The surface that this nanobody covers belongs to a YcxB-like C-terminal domain-containing protein from Campylobacterota. It is rich in aromatic rings, with two strands joined by a tyrosine-proline turn and helices alongside. All structures and binding effects described here are computed predictions, not measurements.

Target sequence: MSKPVKISYVWDKENVQRLFEESYKYQFNHSAKRYVGWFFIALMQFGVVFALKKGAFELLLFSTIILLYWYYGKKIIAKKRAMKFFETSSFRNKTIHMEVNDEGFIIKNHEGKTEWSWDEVDEVVVLEDNFIVYKYPHFHYIPVNGFSTLEDKSRFKKMAREHHKLLDS

Starting nanobody: QVQLVESGGGLVQAGDSLRLSCAASGRTSSITLMGWFRQAPGKERERVASINLSNGLILYADSVKGRFTISRDNAKRTLYLQMNTLKPEDTAVYYCAASTNTYNDYWGQGTQVTVSS

Modelled complex:
């Protein structure tokens, strides 16, 4: 029997922010809407240029507000919502311990011990260097800094692939 | 606690569209994930689409990408699944499910979607 992979981390603000940033990037990179968004931005930029040329200050203000919302506002609002969920979470600033082997996960936290077999796991999503493990409707985030070594991270990813749970991007 | 009620299912022809609704009631402010799942006769339940409210991540099954869209109306506490270009393979009972930031699970009763050729 191979040595189990041990994972330990604190569910803190930094991890939540990282999860949000990586999830937002993942969704953008896997969405055809990224190209529609650039087309929309180009159209709004022409609206701004047209308003400046015509002296149409109401059109300029409207176009600028829409452009700023698309570039910055949507992400900021979504990030604030994500931070609100963190602030109300029962896991806020609590330590989470996991052991992963060929049979599954043993998850220990302030509420006790939970076991998930690999068969119960629905999928493992790979974000840049981090993971989300789903047993719908539940999930757990696994940050890279929760692994003792990068070898352990690689062993975890290999286990997830061998059990056919790795969701390829 | 949270209660989930699905609606909008029915019998349609291939190529048609349907919109499923999932009305959430109770302590809905604690919901961290919502999703649509389906189960055809003799098959295992599968994730059709999910929205993770804690991080904003939306996932779709490969078989429905580009045809189905998940969305949420926070004011009405309603989750939607817009199903376009329906195929006979989409025939199943569709379930709404949610989890909370205290890790409690809630499942709806399901709504039948039948797509005839």

Numbering is sequential along each chain, not by an antibody scheme. The binder initially surrounds the target's turn: Phe37, Arg47 and Ser50 meet target Tyr136, while Ser99, Asp105 and Trp107 meet target Pro137, and binder Leu33 spans both. CDR2 reaches the helices, and CDR3 extends toward target Phe91 and His140.

## Trial 1: N55R, G56D, N104D

With N55R and G56D in CDR2 and N104D in CDR3, the modelled interface deteriorates sharply. Binder Asn55 originally lies against target Leu19 and hydrogen-bonds to Ser23, whereas the other two positions only graze the target. A long, charged arginine may suit that partly nonpolar spot poorly, but the variant has no reliable pose, and either aspartate could be responsible.

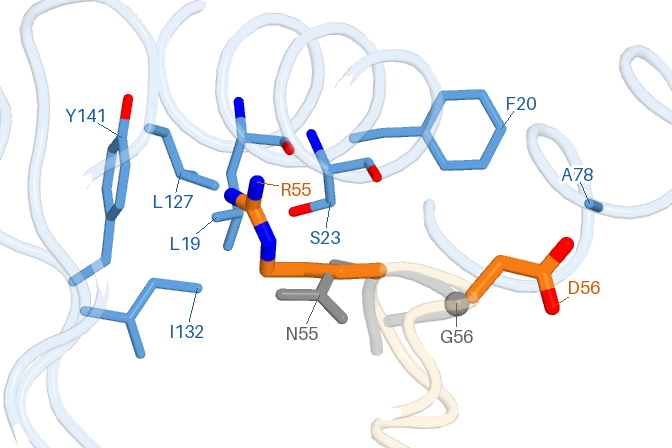
N55R and G56D laid onto the earlier pose near target Leu19, Phe20 and Ser23, with old side chains gray, new ones orange and target residues blue. The close-ups each come from a single predicted structure, whose polar contacts are dashed; only those that persist from model to model count as bonds in the text.

## Trial 2: S29E, Y103H

The swaps S29E and Y103H are expected to hurt badly. Binder Ser29 is peripheral, but Tyr103 rests against target Phe91, His138 and His140 and hydrogen-bonds to the Phe139 backbone. Histidine may be too short to do the same, although no dependable complex emerges to separate this from the added charge.

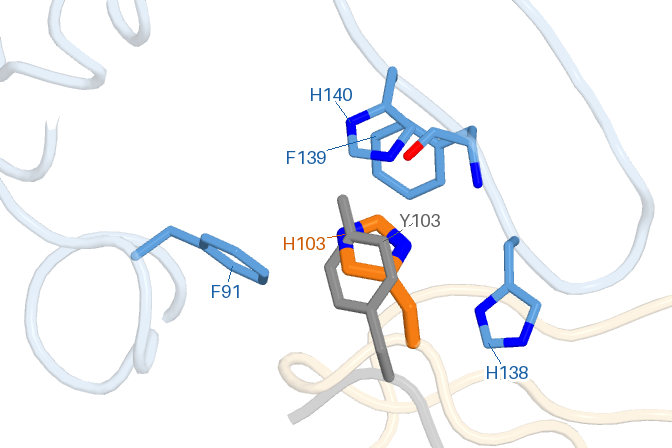
Y103H laid onto the earlier pose beside target Phe91, His138, Phe139 and His140.

## Trial 3: L59Y, T102D

Pairing L59Y with T102D makes the modelled interface deteriorate severely. Binder Leu59 fits against target Tyr134 and Leu167, while Thr102 just brushes target Ser90. A tyrosine ring could crowd the leucine's space, but the new contacts cannot be assigned. The starting nanobody remains the best design so far.

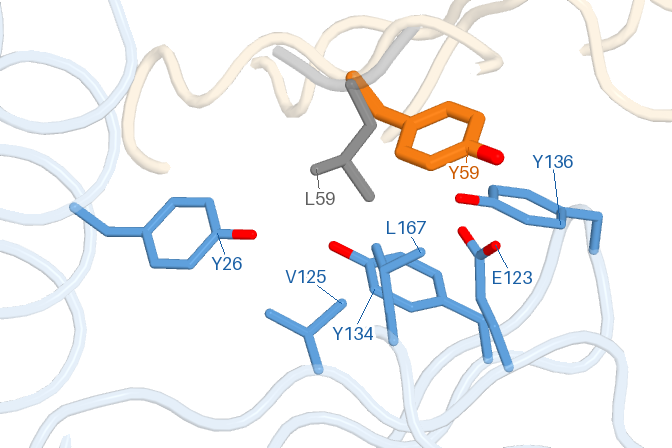
L59Y laid onto the earlier pose near target Tyr26, Tyr134 and Leu167.

## Trial 4: I31F, T102Q, Y103L

Together, I31F, T102Q and Y103L are expected to help, and all three are carried forward. Binder Leu103 gives up the tyrosine's packing and hydrogen bond, but its neighbour takes on more: Gln102 bonds through its backbone to target His138 and also hydrogen-bonds to His140. Elsewhere, binder Asn52 and Ser54 gain hydrogen bonds to target Tyr141. Binder Phe31, like the isoleucine before it, only skims target Phe85. Glutamine's longer polar reach plausibly suits the strand, though no swap is tested alone.

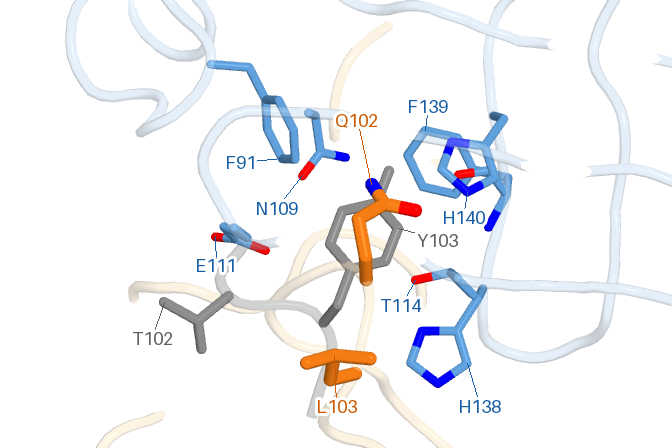
Y103L and T102Q near target Phe91, His138 and His140, with the old binder laid onto the new pose.

## Trial 5: S54I, L103F, D105H

After S54I, L103F and D105H, the modelled interface deteriorates, and the swaps are dropped. Binder Ile54 keeps contact with target Phe85 and reaches Phe139, but lacks serine's hydrogen bond to Tyr141. Binder Phe103 settles against target Glu111 and Gly112, and His105 keeps the aspartate's packing while bonding to target His138. With contacts both gained and lost, the cause is unclear.

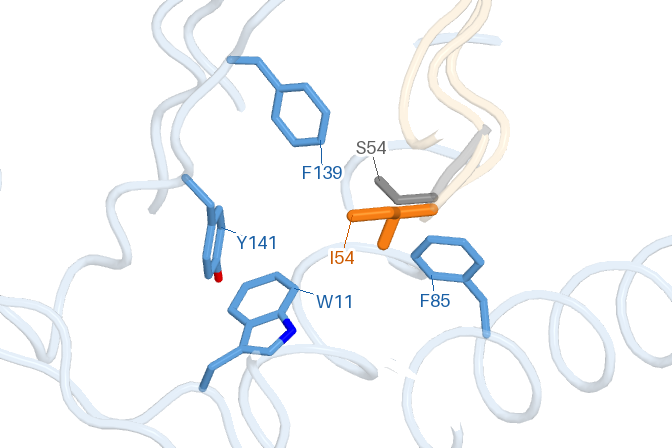
S54I beside target Trp11, Phe85, Phe139 and Tyr141.

## Trial 6: I58V, S99D

I58V with S99D is expected to hurt greatly, leaving no convincing pose. Binder Ile58 holds target Gln27 through its backbone, which valine could also do. Binder Ser99 hydrogen-bonds to the backbone of target Pro137. Aspartate would face that carbonyl with a negative charge and no hydrogen to donate, making it the likelier culprit.

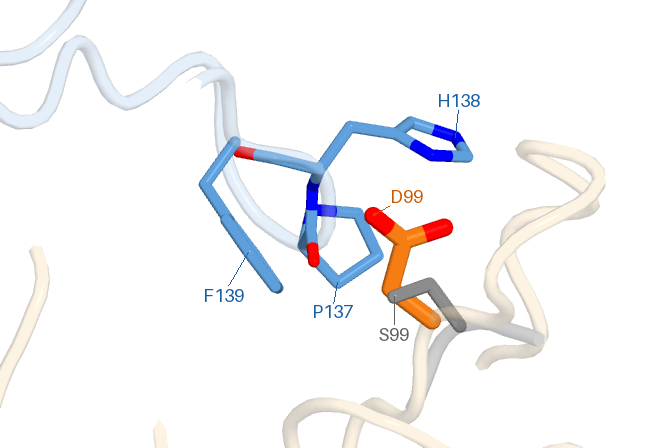
S99D laid onto the earlier pose next to target Pro137, His138 and Phe139.

## Trial 7: N55L, S99N

With N55L and S99N the modelled interface improves, and both swaps join the best design so far. Binder Leu55 trades asparagine's hydrogen bond to target Ser23 for packing across Leu19, Phe20, Ser23 and Tyr141. Binder Asn99 still touches target Pro137, without serine's bond to its backbone, while Gln102 gains a bond to the backbone of target Phe139. Covering a largely nonpolar patch with leucine is a plausible source of the gain, although Asn99 may share the credit.

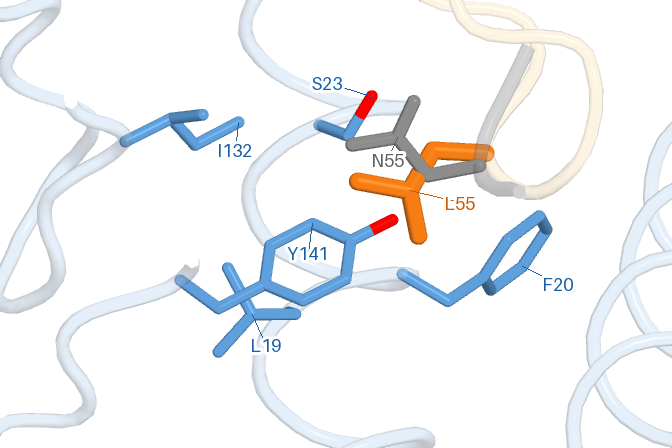
N55L among target Leu19, Phe20, Ser23, Ile132 and Tyr141.

## Trial 8: F31D, L55Y, Q102L

The combination of F31D, L55Y and Q102L is expected to hurt severely. The binder can no longer be placed with confidence, so explanations are tentative. Tyrosine may be too bulky for the patch that binder Leu55 covers, and leucine at 102 cannot reproduce glutamine's side-chain bond to target Phe139. Binder Asp31 also brings charge near target Phe85.

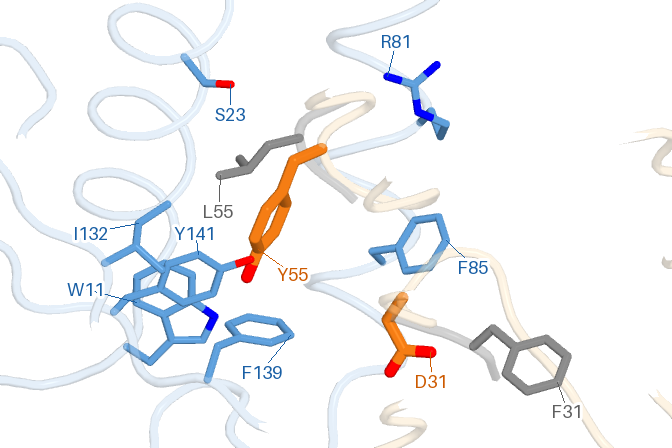
L55Y and F31D laid onto the earlier pose near target Ser23, Phe85 and Tyr141.

## Trial 9: F31Y, N52Y, S54T

Under F31Y, N52Y and S54T, the modelled interface deteriorates markedly. Binder Tyr52 exchanges asparagine's hydrogen bond to target Tyr141 for packing against Leu19, Ile132 and Phe139. Meanwhile, binder Leu55 loses target Tyr141, and Gln102 loses its bond to target Phe139. Since positions 31 and 54 keep their contacts, the large ring at 52 may be displacing useful interactions around it.

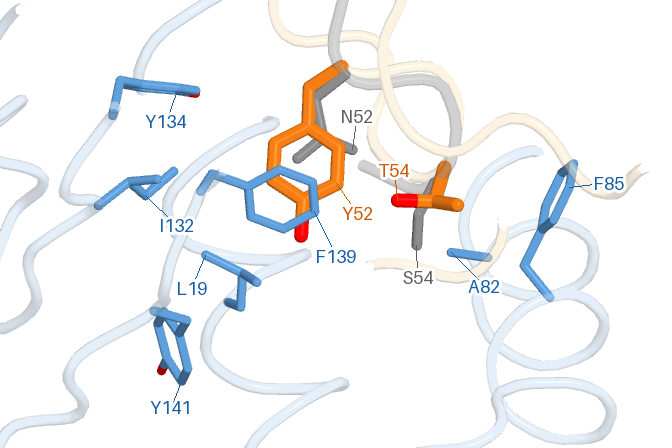
N52Y and S54T with target Leu19, Phe85, Ile132, Phe139 and Tyr141.

## Trial 10: F31M, L55M, L103Y

F31M, L55M and L103Y leave the modelled interface essentially unchanged and are not kept. Binder Met55 covers target Leu19, Phe20 and Tyr141 as leucine does, reaching Trp11 instead of Ser23. Binder Tyr103 retains target Glu111 but loses Phe91, and Met31 stays marginal. The patch at position 55 seems to accept another nonpolar chain of similar size.

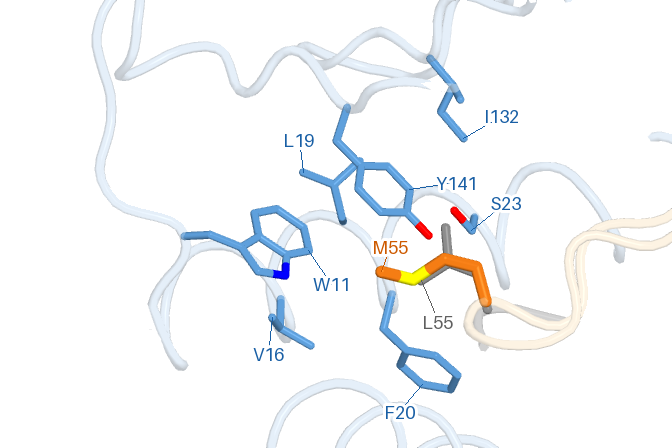
L55M among target Trp11, Leu19, Phe20 and Tyr141.

## Trial 11: L33E, L59I, L103E

Introducing L33E, L59I and L103E is expected to hurt badly, and no trustworthy pose results. All three binder leucines touch aromatic rings: Leu33 lies on target Tyr134, Tyr136 and Phe139, Leu59 on target Tyr26 and Tyr134, and Leu103 on target Phe91. Burying glutamate at 33 is probably costly, and glutamate at 103 could repel nearby target Glu111.

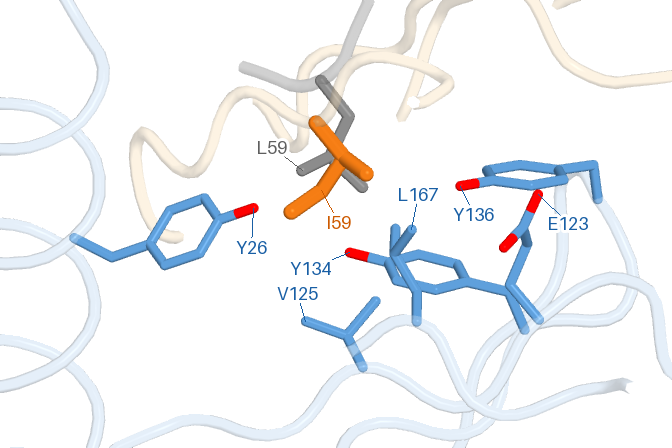
L59I near target Tyr26, Tyr134 and Leu167.

## Trial 12: L53W, N99S

When L53W accompanies the reversion N99S, the modelled interface deteriorates steeply. Binder Ser99 recovers its bond to target Pro137. Binder Trp53 stays on target Phe85 but loses leucine's backbone bond to Arg81. Nearby, binder Asn52 loses its bond to target Tyr141, and Leu55 shifts from target Phe20 and Ser23 toward Ile132. Serine is tolerated at 99 in earlier designs, so tryptophan disturbing CDR2 is the more likely explanation.

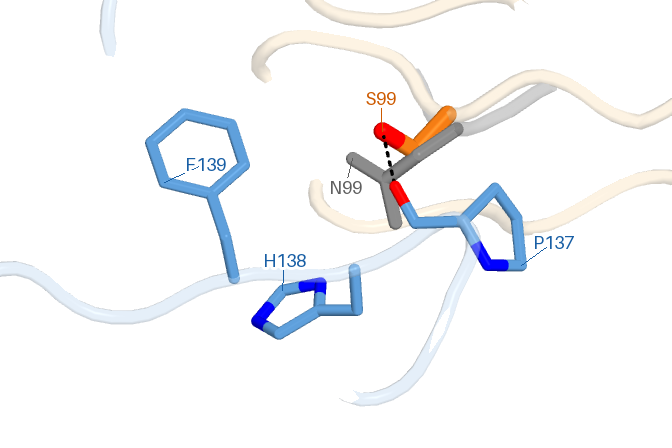
N99S beside target Pro137, His138 and Phe139.

## Trial 13: L33F, L55G

The pair L33F and L55G is expected to hurt greatly. Glycine removes the binder side chain that covers target Leu19, Phe20 and Tyr141, and it may loosen CDR2. Phenylalanine may overfill the space that binder Leu33 occupies at the target's turn. With the variant's placement uncertain, both remain inferences.

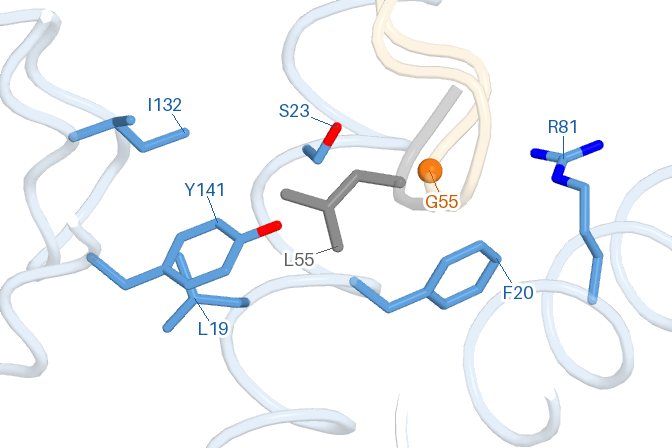
L55G laid onto the earlier pose near target Leu19, Phe20, Ser23 and Tyr141.

## Trial 14: N52R, D105E

With N52R and D105E, the modelled interface deteriorates drastically and has no well-defined pose. Binder Asn52 hydrogen-bonds to target Tyr141, and Asp105 to target His138. Both replacements are longer and may overshoot those partners, with arginine also adding charge among aromatic rings.

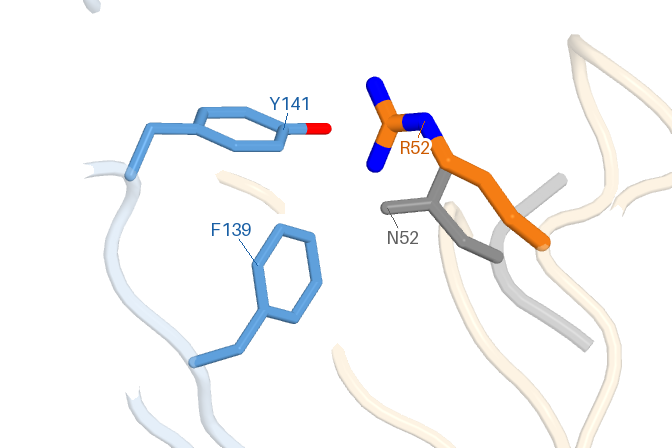
N52R laid onto the earlier pose beside target Phe139 and Tyr141.

## Trial 15: S54T, L59Y, Y106I

S54T, L59Y and Y106I are together expected to hurt severely. Beforehand, binder Ser54 touches target Phe85, Leu59 touches target Tyr26 and Tyr134, and Tyr106 scarcely reaches target Pro137. No credible pose shows what replaces these contacts. S54T and L59Y each appear in an earlier setback, which hints at limited room without isolating either.

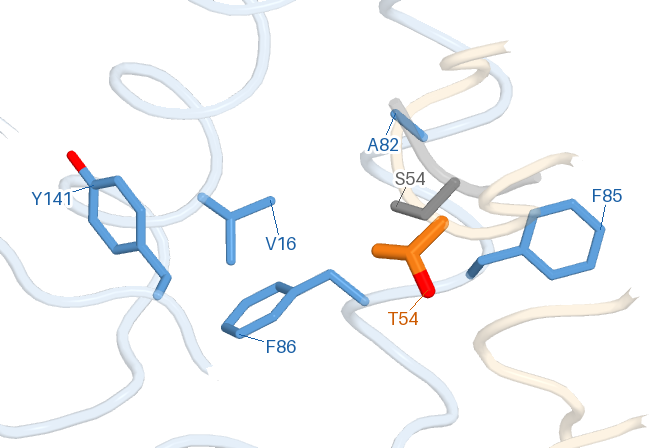
S54T near target Ala82, Phe85 and Tyr141.

## The resulting design

The best design overall comes from trial 7 and carries I31F, N55L, S99N, T102Q and Y103L. Its interface is confidently modelled and is predicted to be far better than the starting one.

Final sequence: QVQLVESGGGLVQAGDSLRLSCAASGRTSSFTLMGWFRQAPGKERERVASINLSLGLILYADSVKGRFTISRDNAKRTLYLQMNTLKPEDTAVYYCAANTNQLNDYWGQGTQVTVSS

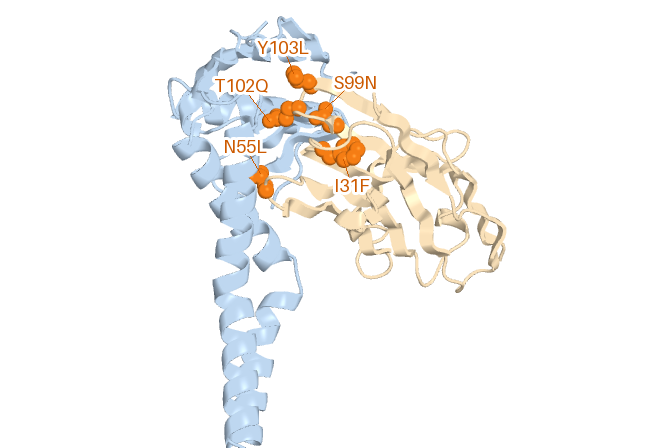
The whole final complex, with the target pale blue, the binder pale orange and the side chains that differ from the start as orange spheres.

The predictions favor a binder that encloses the target's Tyr136-Pro137 turn with Leu33, Phe37, Ser50 and Trp107, supported by a salt bridge from Arg47 to target Glu123. Of these binder residues, only Leu33 is varied in the trials. They also favor a medium-sized nonpolar chain at binder position 55, leucine or methionine, over target Leu19, Phe20 and Tyr141, and leucine at 59 against target Tyr26 and Tyr134. Along the target strand from His138 to Tyr141, the preference is for polar chains of suitable length, supplied by binder Asn52, Gln102 and Asp105. Binder positions 31 and 103 allow some variety.

Because every trial combines swaps, the cautions are patterns rather than proven single effects. The predictions disfavor new charges against this aromatic surface, larger side chains at binder positions 33, 52 to 54 and 59, and either a ring or no side chain at 55.